Client: The target is a cyclophilin-like domain-containing protein from Desulfovibrionaceae: MKIWIPTVCLALAVSHGVQATDGEAAERIRLATEGAEVVIVLNDNAAARDLLSMLPLTLEFDDYNHTEKIGYPPRKLTTGDAPTRCDPEAGSFTYYIPWGNLALFYRDFRPSANLAPLGTVESGLDGLVRLDGPFSARLERMD

The starting design is a 75-residue minibinder: MSAFEKYYKFKSNLSEEEKEILIKILKKILEFLGKNRDKFSDEEYFDALDKLIEIFAKYVGDPKLQEEMFKDYYQ

The two are predicted to dock like this:
Amino acid sequence: MKIWIPTVCLALAVSHGVQATDGEAAERIRLATEGAEVVIVLNDNAAARDLLSMLPLTLEFDDYNHTEKIGYPPRKLTTGDAPTRCDPEAGSFTYYIPWGNLALFYRDFRPSANLAPLGTVESGLDGLVRLDGPFSARLERMD
Amino acid sequence: MSAFEKYYKFKSNLSEEEKEILIKILKKILEFLGKNRDKFSDEEYFDALDKLIEIFAKYVGDPKLQEEMFKDYYQ
Repeated sequence: MKIWIPTVCLALAVSHGVQATDGEAAERIRLATEGAEVVIVLNDNAAARDLLSMLPLTLEFDDYNHTEKIGYPPRKLTTGDAPTRCDPEAGSFTYYIPWGNLALFYRDFRPSANLAPLGTVESGLDGLVRLDGPFSARLERMD
Repeated sequence: MSAFEKYYKFKSNLSEEEKEILIKILKKILEFLGKNRDKFSDEEYFDALDKLIEIFAKYVGDPKLQEEMFKDYYQ
């Protein structure tokens, strides 16, 4: 008698996403300036939580490398057990550890170390991309 | 004045002359990586590239030069 069926069931259990963590309601923040409002869904990690603890903030942003908008919080984030690398794409909201800046990508970028994923843009990215030069934006929780 | 220039706080023990030497060394390593791009997997290449950027950020700390120096190596 062959009992290979338990192996197939085991493979199905793995493919069912056993590594999925229990999710809490996702935190959302708004990045708002004259002419653009961006809604960002935050990841559940220590770096994103530390950013949340500092909001509301008014920060100055500027374009970097024609791929991202960057702004510096008033202090470096603690990253804790947050991931410290990711493959950014348009809409990735991240923290670059060596400089201590937020980075909001509007184009895909290469896989990067020292880049903590904070969240993903839900809406409003195209309005932000159209802003030329430095701009001031308010970051706040959306409850 | 850019957001970089207002808020970036850089501290290094290197003199300006020492930074120039380090920049030359990093450029040579970067040229080697670029010329031999096809000999590395993406993981190997970007890991090496990010180590060079990390050294630059720690000891030189010049965001505009960082952009200019590394931008052509991101693929």

Where do they meet?

Consultant: At a patch of target aromatics, including Tyr64, Tyr72 and Trp99, and along the target loop from Phe109 to Asn114. Binder helices 1 and 4 face the aromatics, while helix 3 runs from that loop to Trp99. All structures and outcomes here are computed, and none is measured.

Client: What does Phe46Tyr/Ile53Gln/Pro63His do?

Consultant: It far outperforms the start in silico, and all three replacements carry forward. In helix 4, His63 keeps proline's contact with target Trp99, adds packing against Tyr64 and hydrogen-bonds to Tyr72. In helix 3, Gln53 hydrogen-bonds to target Tyr96 and Arg110, which isoleucine only grazes, while Tyr46 packs as before. Binder Asp47 loses its salt bridge to target Arg85. The new hydrogen bonds plausibly help, but this mutant cannot apportion the credit.

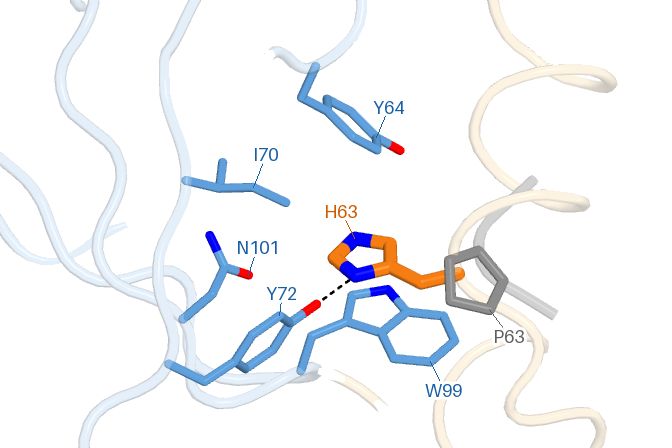
Pro63His, with the old side chain gray, the new one orange, and target residues including Tyr64, Tyr72 and Trp99 blue. The close-ups each come from a single predicted structure, whose polar contacts are dashed; the text follows the consensus of the predictions, so the two can differ.

Client: And Phe56Tyr/Glu67Lys?

Consultant: It scores far below the best design so far. Binder Phe56 rests on target Trp99, and Glu67 lies against target Tyr64 and hydrogen-bonds to the Asn65 backbone. The added hydroxyl or the reversed charge could disturb these contacts, but the mutant has no reliable pose to inspect.

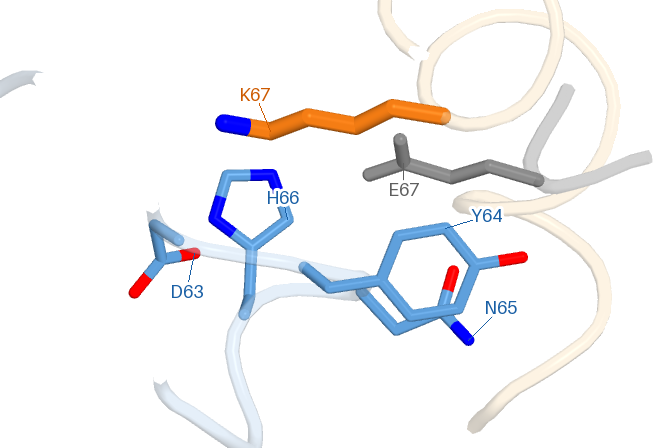
Glu67Lys beside target Asp63, Tyr64 and Asn65.

Client: What about Phe4Tyr/Tyr8Ile, in helix 1?

Consultant: The pair is predicted to be neutral and is not kept. Binder position 4 moves from target Tyr72 and Trp99 to Asp62 and Ile70, while position 8 stays marginal. Neighbouring binder residues gain contacts, apparently without net benefit.

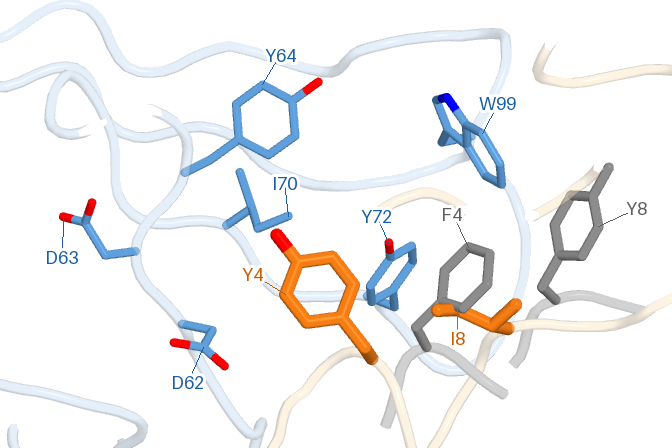
Phe4Tyr/Tyr8Ile near target Asp62, Ile70, Tyr72 and Trp99.

Client: How does Tyr7Met/Glu67Phe fare?

Consultant: It is a much poorer predicted binder, with no dependable placement. It removes the binder ring lying against target Tyr72 and Pro74, along with the carboxylate that bonds to the target's Asn65 backbone. Either loss could matter.

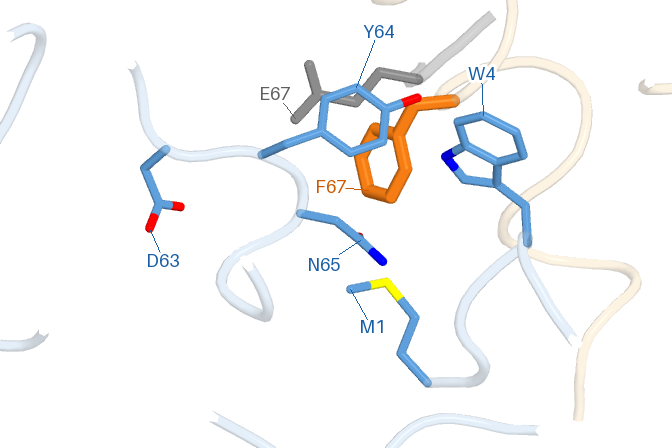
Glu67Phe with target Asp63, Tyr64 and Asn65.

Client: What happens with His63Asn?

Consultant: It is predicted to be strongly deleterious, and its pose is uncertain. Asparagine can hydrogen-bond but has no ring to lay against target Tyr64 and Trp99, suggesting that polarity alone is insufficient here.

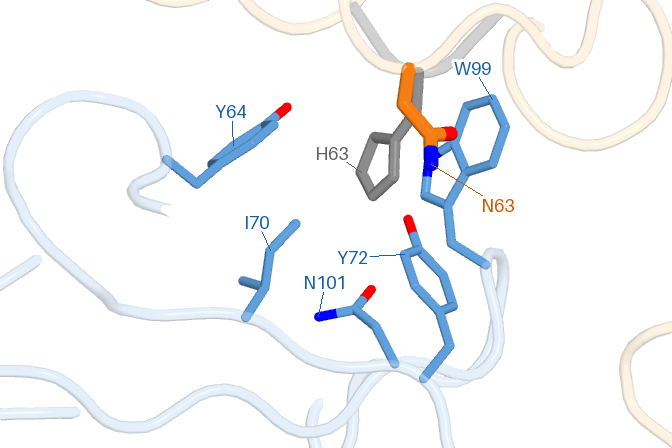
His63Asn, overlaid on the earlier pose, among target Tyr64, Tyr72 and Trp99.

Client: And Phe10Lys/Tyr46Phe/His63Pro?

Consultant: This mutant underperforms badly in silico, with no trustworthy pose. Binder Phe10 only brushes target Lys76, and position 46 keeps a ring, but proline cannot supply histidine's hydrogen bond to target Tyr72. That makes position 63 a suspect, though it is not isolated.

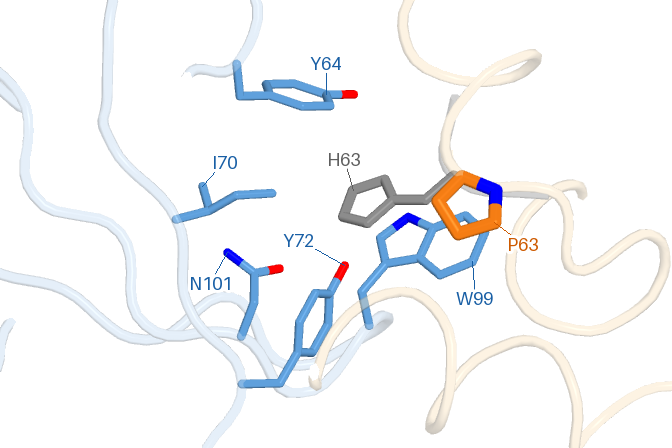
His63Pro, overlaid on the earlier pose, with target Tyr64, Tyr72 and Trp99.

Client: What of Phe10Tyr/His63Trp?

Consultant: It is expected to be a much weaker binder. Tryptophan may be too bulky for histidine's place among the target aromatics, but no clear pose supports that, and the added hydroxyl at binder position 10 could also contribute.

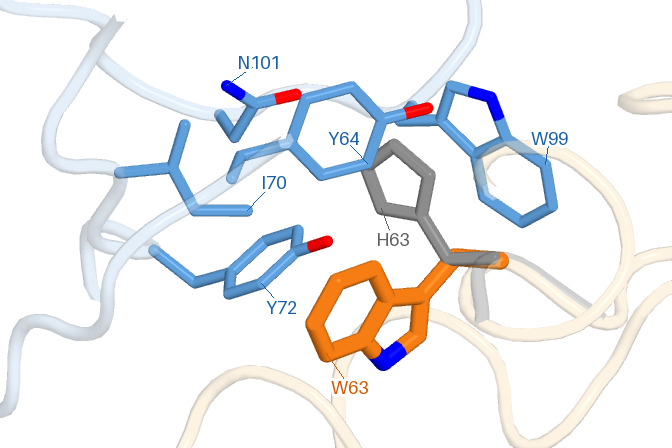
His63Trp, overlaid on the earlier pose, beside target Tyr64, Tyr72 and Trp99.

Client: How about Asp47Glu/Gln66Glu?

Consultant: It scores above the best design so far and takes its place. In helix 4, Glu66 still packs against target Trp99 but hydrogen-bonds to Tyr64, whereas glutamine bonds to Trp99. Binder Tyr74 also gains a hydrogen bond to target Tyr64. Position 47 goes from skimming target Arg85 to no lasting contact. A carboxylate suits a tyrosine hydroxyl, but neither replacement is assessed alone.

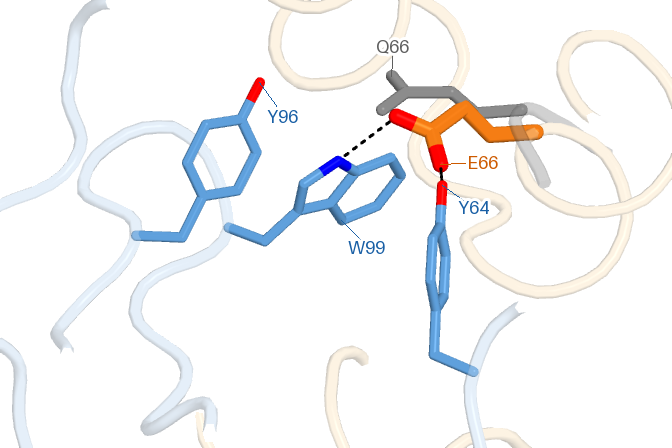
Gln66Glu with target Tyr64, Tyr96 and Trp99.

Client: What does Tyr74Asn do?

Consultant: It gives a poorer predicted binder. Near the binder's C-terminus, asparagine still touches target Phe109 and finds a hydrogen bond to Arg110, but gives up the bond to Tyr64 and the packing against Asn65. Tyrosine's longer reach seems worth more.

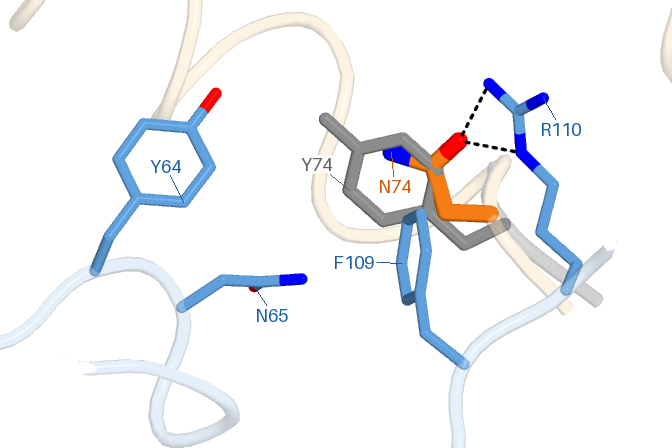
Tyr74Asn near target Tyr64, Asn65, Phe109 and Arg110.

Client: And Tyr8Phe/Asp50Leu?

Consultant: The pair is predicted to be highly deleterious, leaving the pose unresolved. In the best design so far, binder Tyr8 hydrogen-bonds to the target backbone at Pro73 and Gly100, while binder Asp50 forms a salt bridge with target Arg110 and bonds to the Ala113 backbone. Neither new side chain can make such bonds, so either could be responsible.

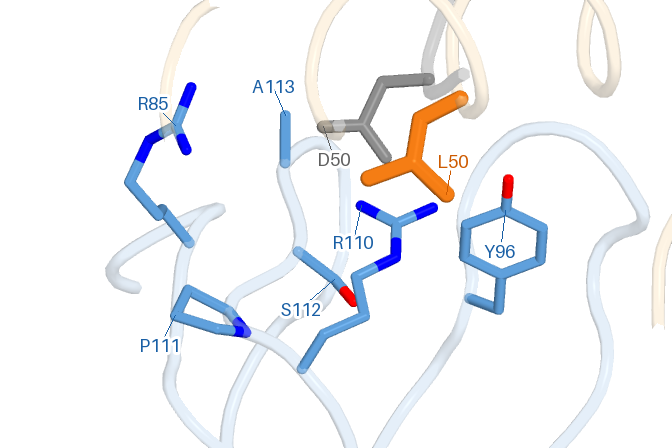
Asp50Leu, overlaid on the earlier pose, by target Arg110 and Ala113.

Client: What about Phe4Arg/His63Lys/Tyr74Arg?

Consultant: It scores far below the best design so far and cannot be placed reliably. Binder rings that meet target Tyr64, Tyr72, Trp99 and Phe109 become flexible, positively charged chains. Lost packing and added charge are both possible causes.

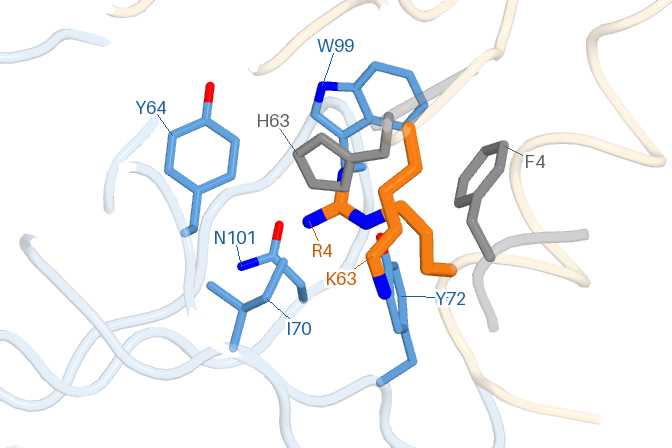
Phe4Arg/His63Lys, overlaid on the earlier pose, with target Tyr64, Tyr72 and Trp99.

Client: How does His63Met fare?

Consultant: It underperforms heavily in silico, with no convincing pose. Methionine can pack against aromatics but lacks histidine's flat ring and is a poor hydrogen-bond partner for target Tyr72. Taken with the asparagine mutant, this suggests the site wants both shape and polarity.

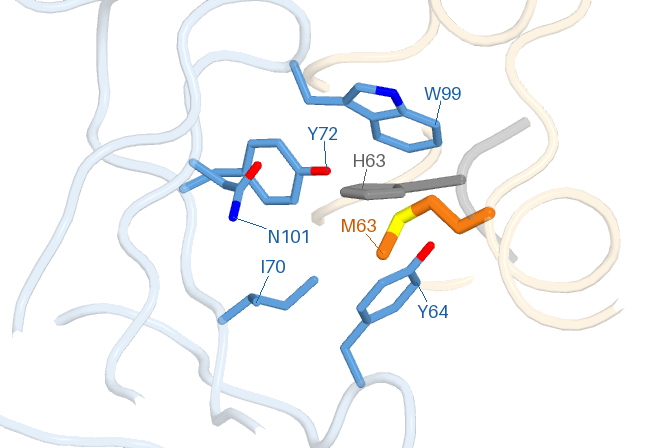
His63Met among target Tyr64, Tyr72 and Trp99.

Client: And Ala57Lys?

Consultant: A much weaker binder is expected. This helix 3 alanine tucks its methyl against target Pro98 and Trp99. Lysine probably lacks room there, although the mutant's pose is too uncertain to show a clash.

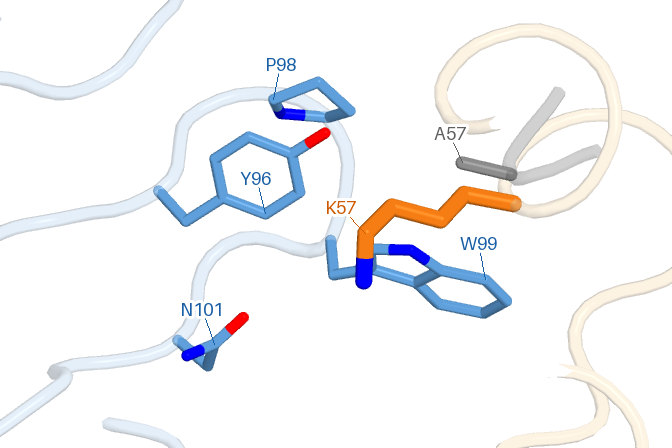
Ala57Lys, overlaid on the earlier pose, beside target Pro98 and Trp99.

Client: What does Tyr46Phe do alone?

Consultant: It scores about level with the best design so far, so tyrosine stays. Both rings lie against target Arg110 and Pro111, and the hydroxyl appears dispensable.

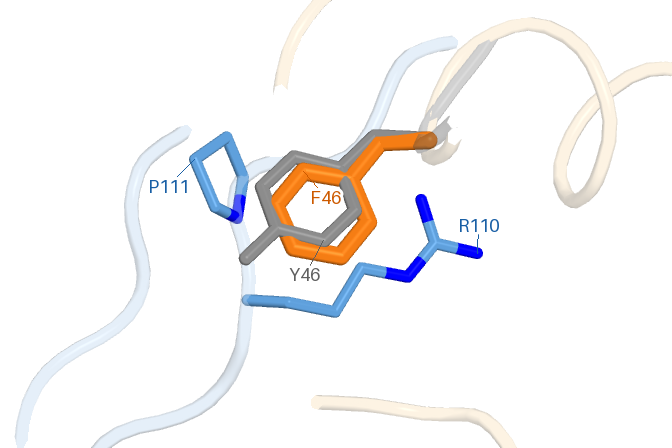
Tyr46Phe, with the old binder overlaid on the new pose, by target Arg110 and Pro111.

Client: What of Gln53Met/Ala57Phe/Glu67Asp?

Consultant: It is a far poorer predicted binder, without a settled pose. It removes the amide bonding to target Tyr96 and Arg110, adds bulk beside Pro98 and Trp99, and shortens the acid reaching the Asn65 backbone. These effects cannot be separated.

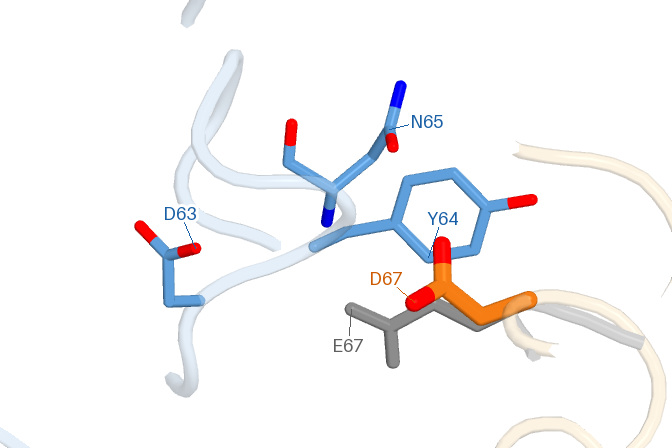
Glu67Asp, overlaid on the earlier pose, near target Asp63, Tyr64 and Asn65.

Client: And Phe10Lys alone?

Consultant: It is predicted to be beneficial and carries forward. In this binder loop, phenylalanine has no stable target contact, whereas lysine packs against target Trp99 and hydrogen-bonds to the Pro98 backbone. Its hydrocarbon stem suits a ring and its amine suits a carbonyl. That seems to outweigh the like charge of nearby target Lys76 and the loss of Trp99 packing by binder Phe56 and Glu66.

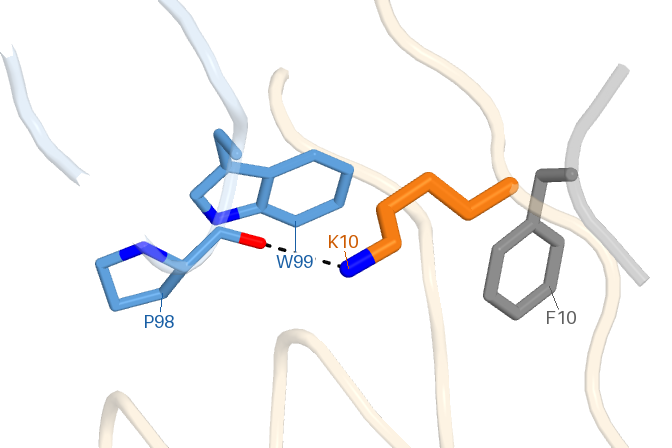
Phe10Lys with target Pro98 and Trp99.

Client: How about His63Leu/Glu66Leu/Glu67Phe?

Consultant: It scores far below the best design so far, and no credible pose emerges. These hydrophobic side chains cannot reproduce helix 4's hydrogen bonds to target Tyr72, Tyr64, Trp99 and the Asn65 backbone. This aromatic patch appears to need polar partners too.

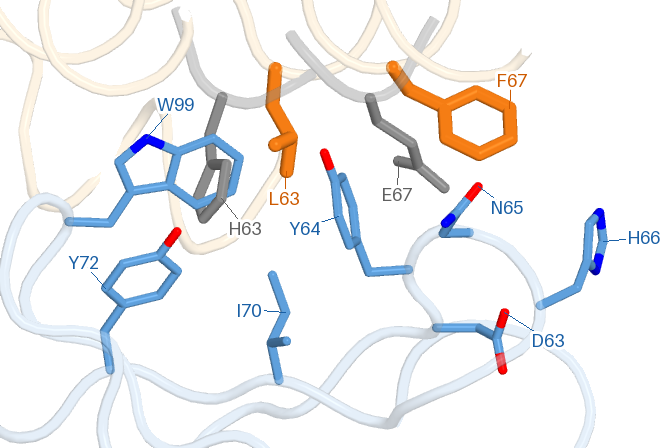
His63Leu/Glu67Phe beside target Tyr64, Asn65, Tyr72 and Trp99.

Client: Which design is best overall?

Consultant: The one carrying Phe10Lys/Phe46Tyr/Asp47Glu/Ile53Gln/Pro63His/Gln66Glu, which far outperforms the start in silico and has a confidently predicted interface: MSAFEKYYKKKSNLSEEEKEILIKILKKILEFLGKNRDKFSDEEYYEALDKLQEIFAKYVGDHKLEEEMFKDYYQ

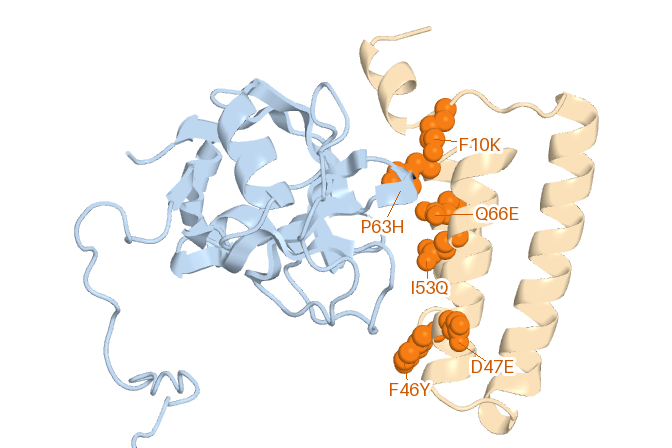
The final complex, with the target pale blue, the binder pale orange and side chains that differ from the start as orange spheres.

Client: So what does this target want from a binder?

Consultant: The predictions favor side chains that combine packing with hydrogen bonding. Single replacements make the clearest case for binder His63 among target Tyr64, Tyr72 and Trp99, binder Tyr74 spanning target Tyr64 and Phe109, and binder Lys10 at target Pro98 and Trp99. They also favor a small alanine at binder position 57, and accept tyrosine or phenylalanine at 46.

Less directly, combined replacements support binder Asp50 and Gln53 facing target Arg110, and binder Glu66 and Glu67 bonding to target Tyr64 and the Asn65 backbone, respectively. The predictions argue against replacing that histidine, crowding position 57, shortening the side chain at 74, or trading these polar contacts for purely hydrophobic ones.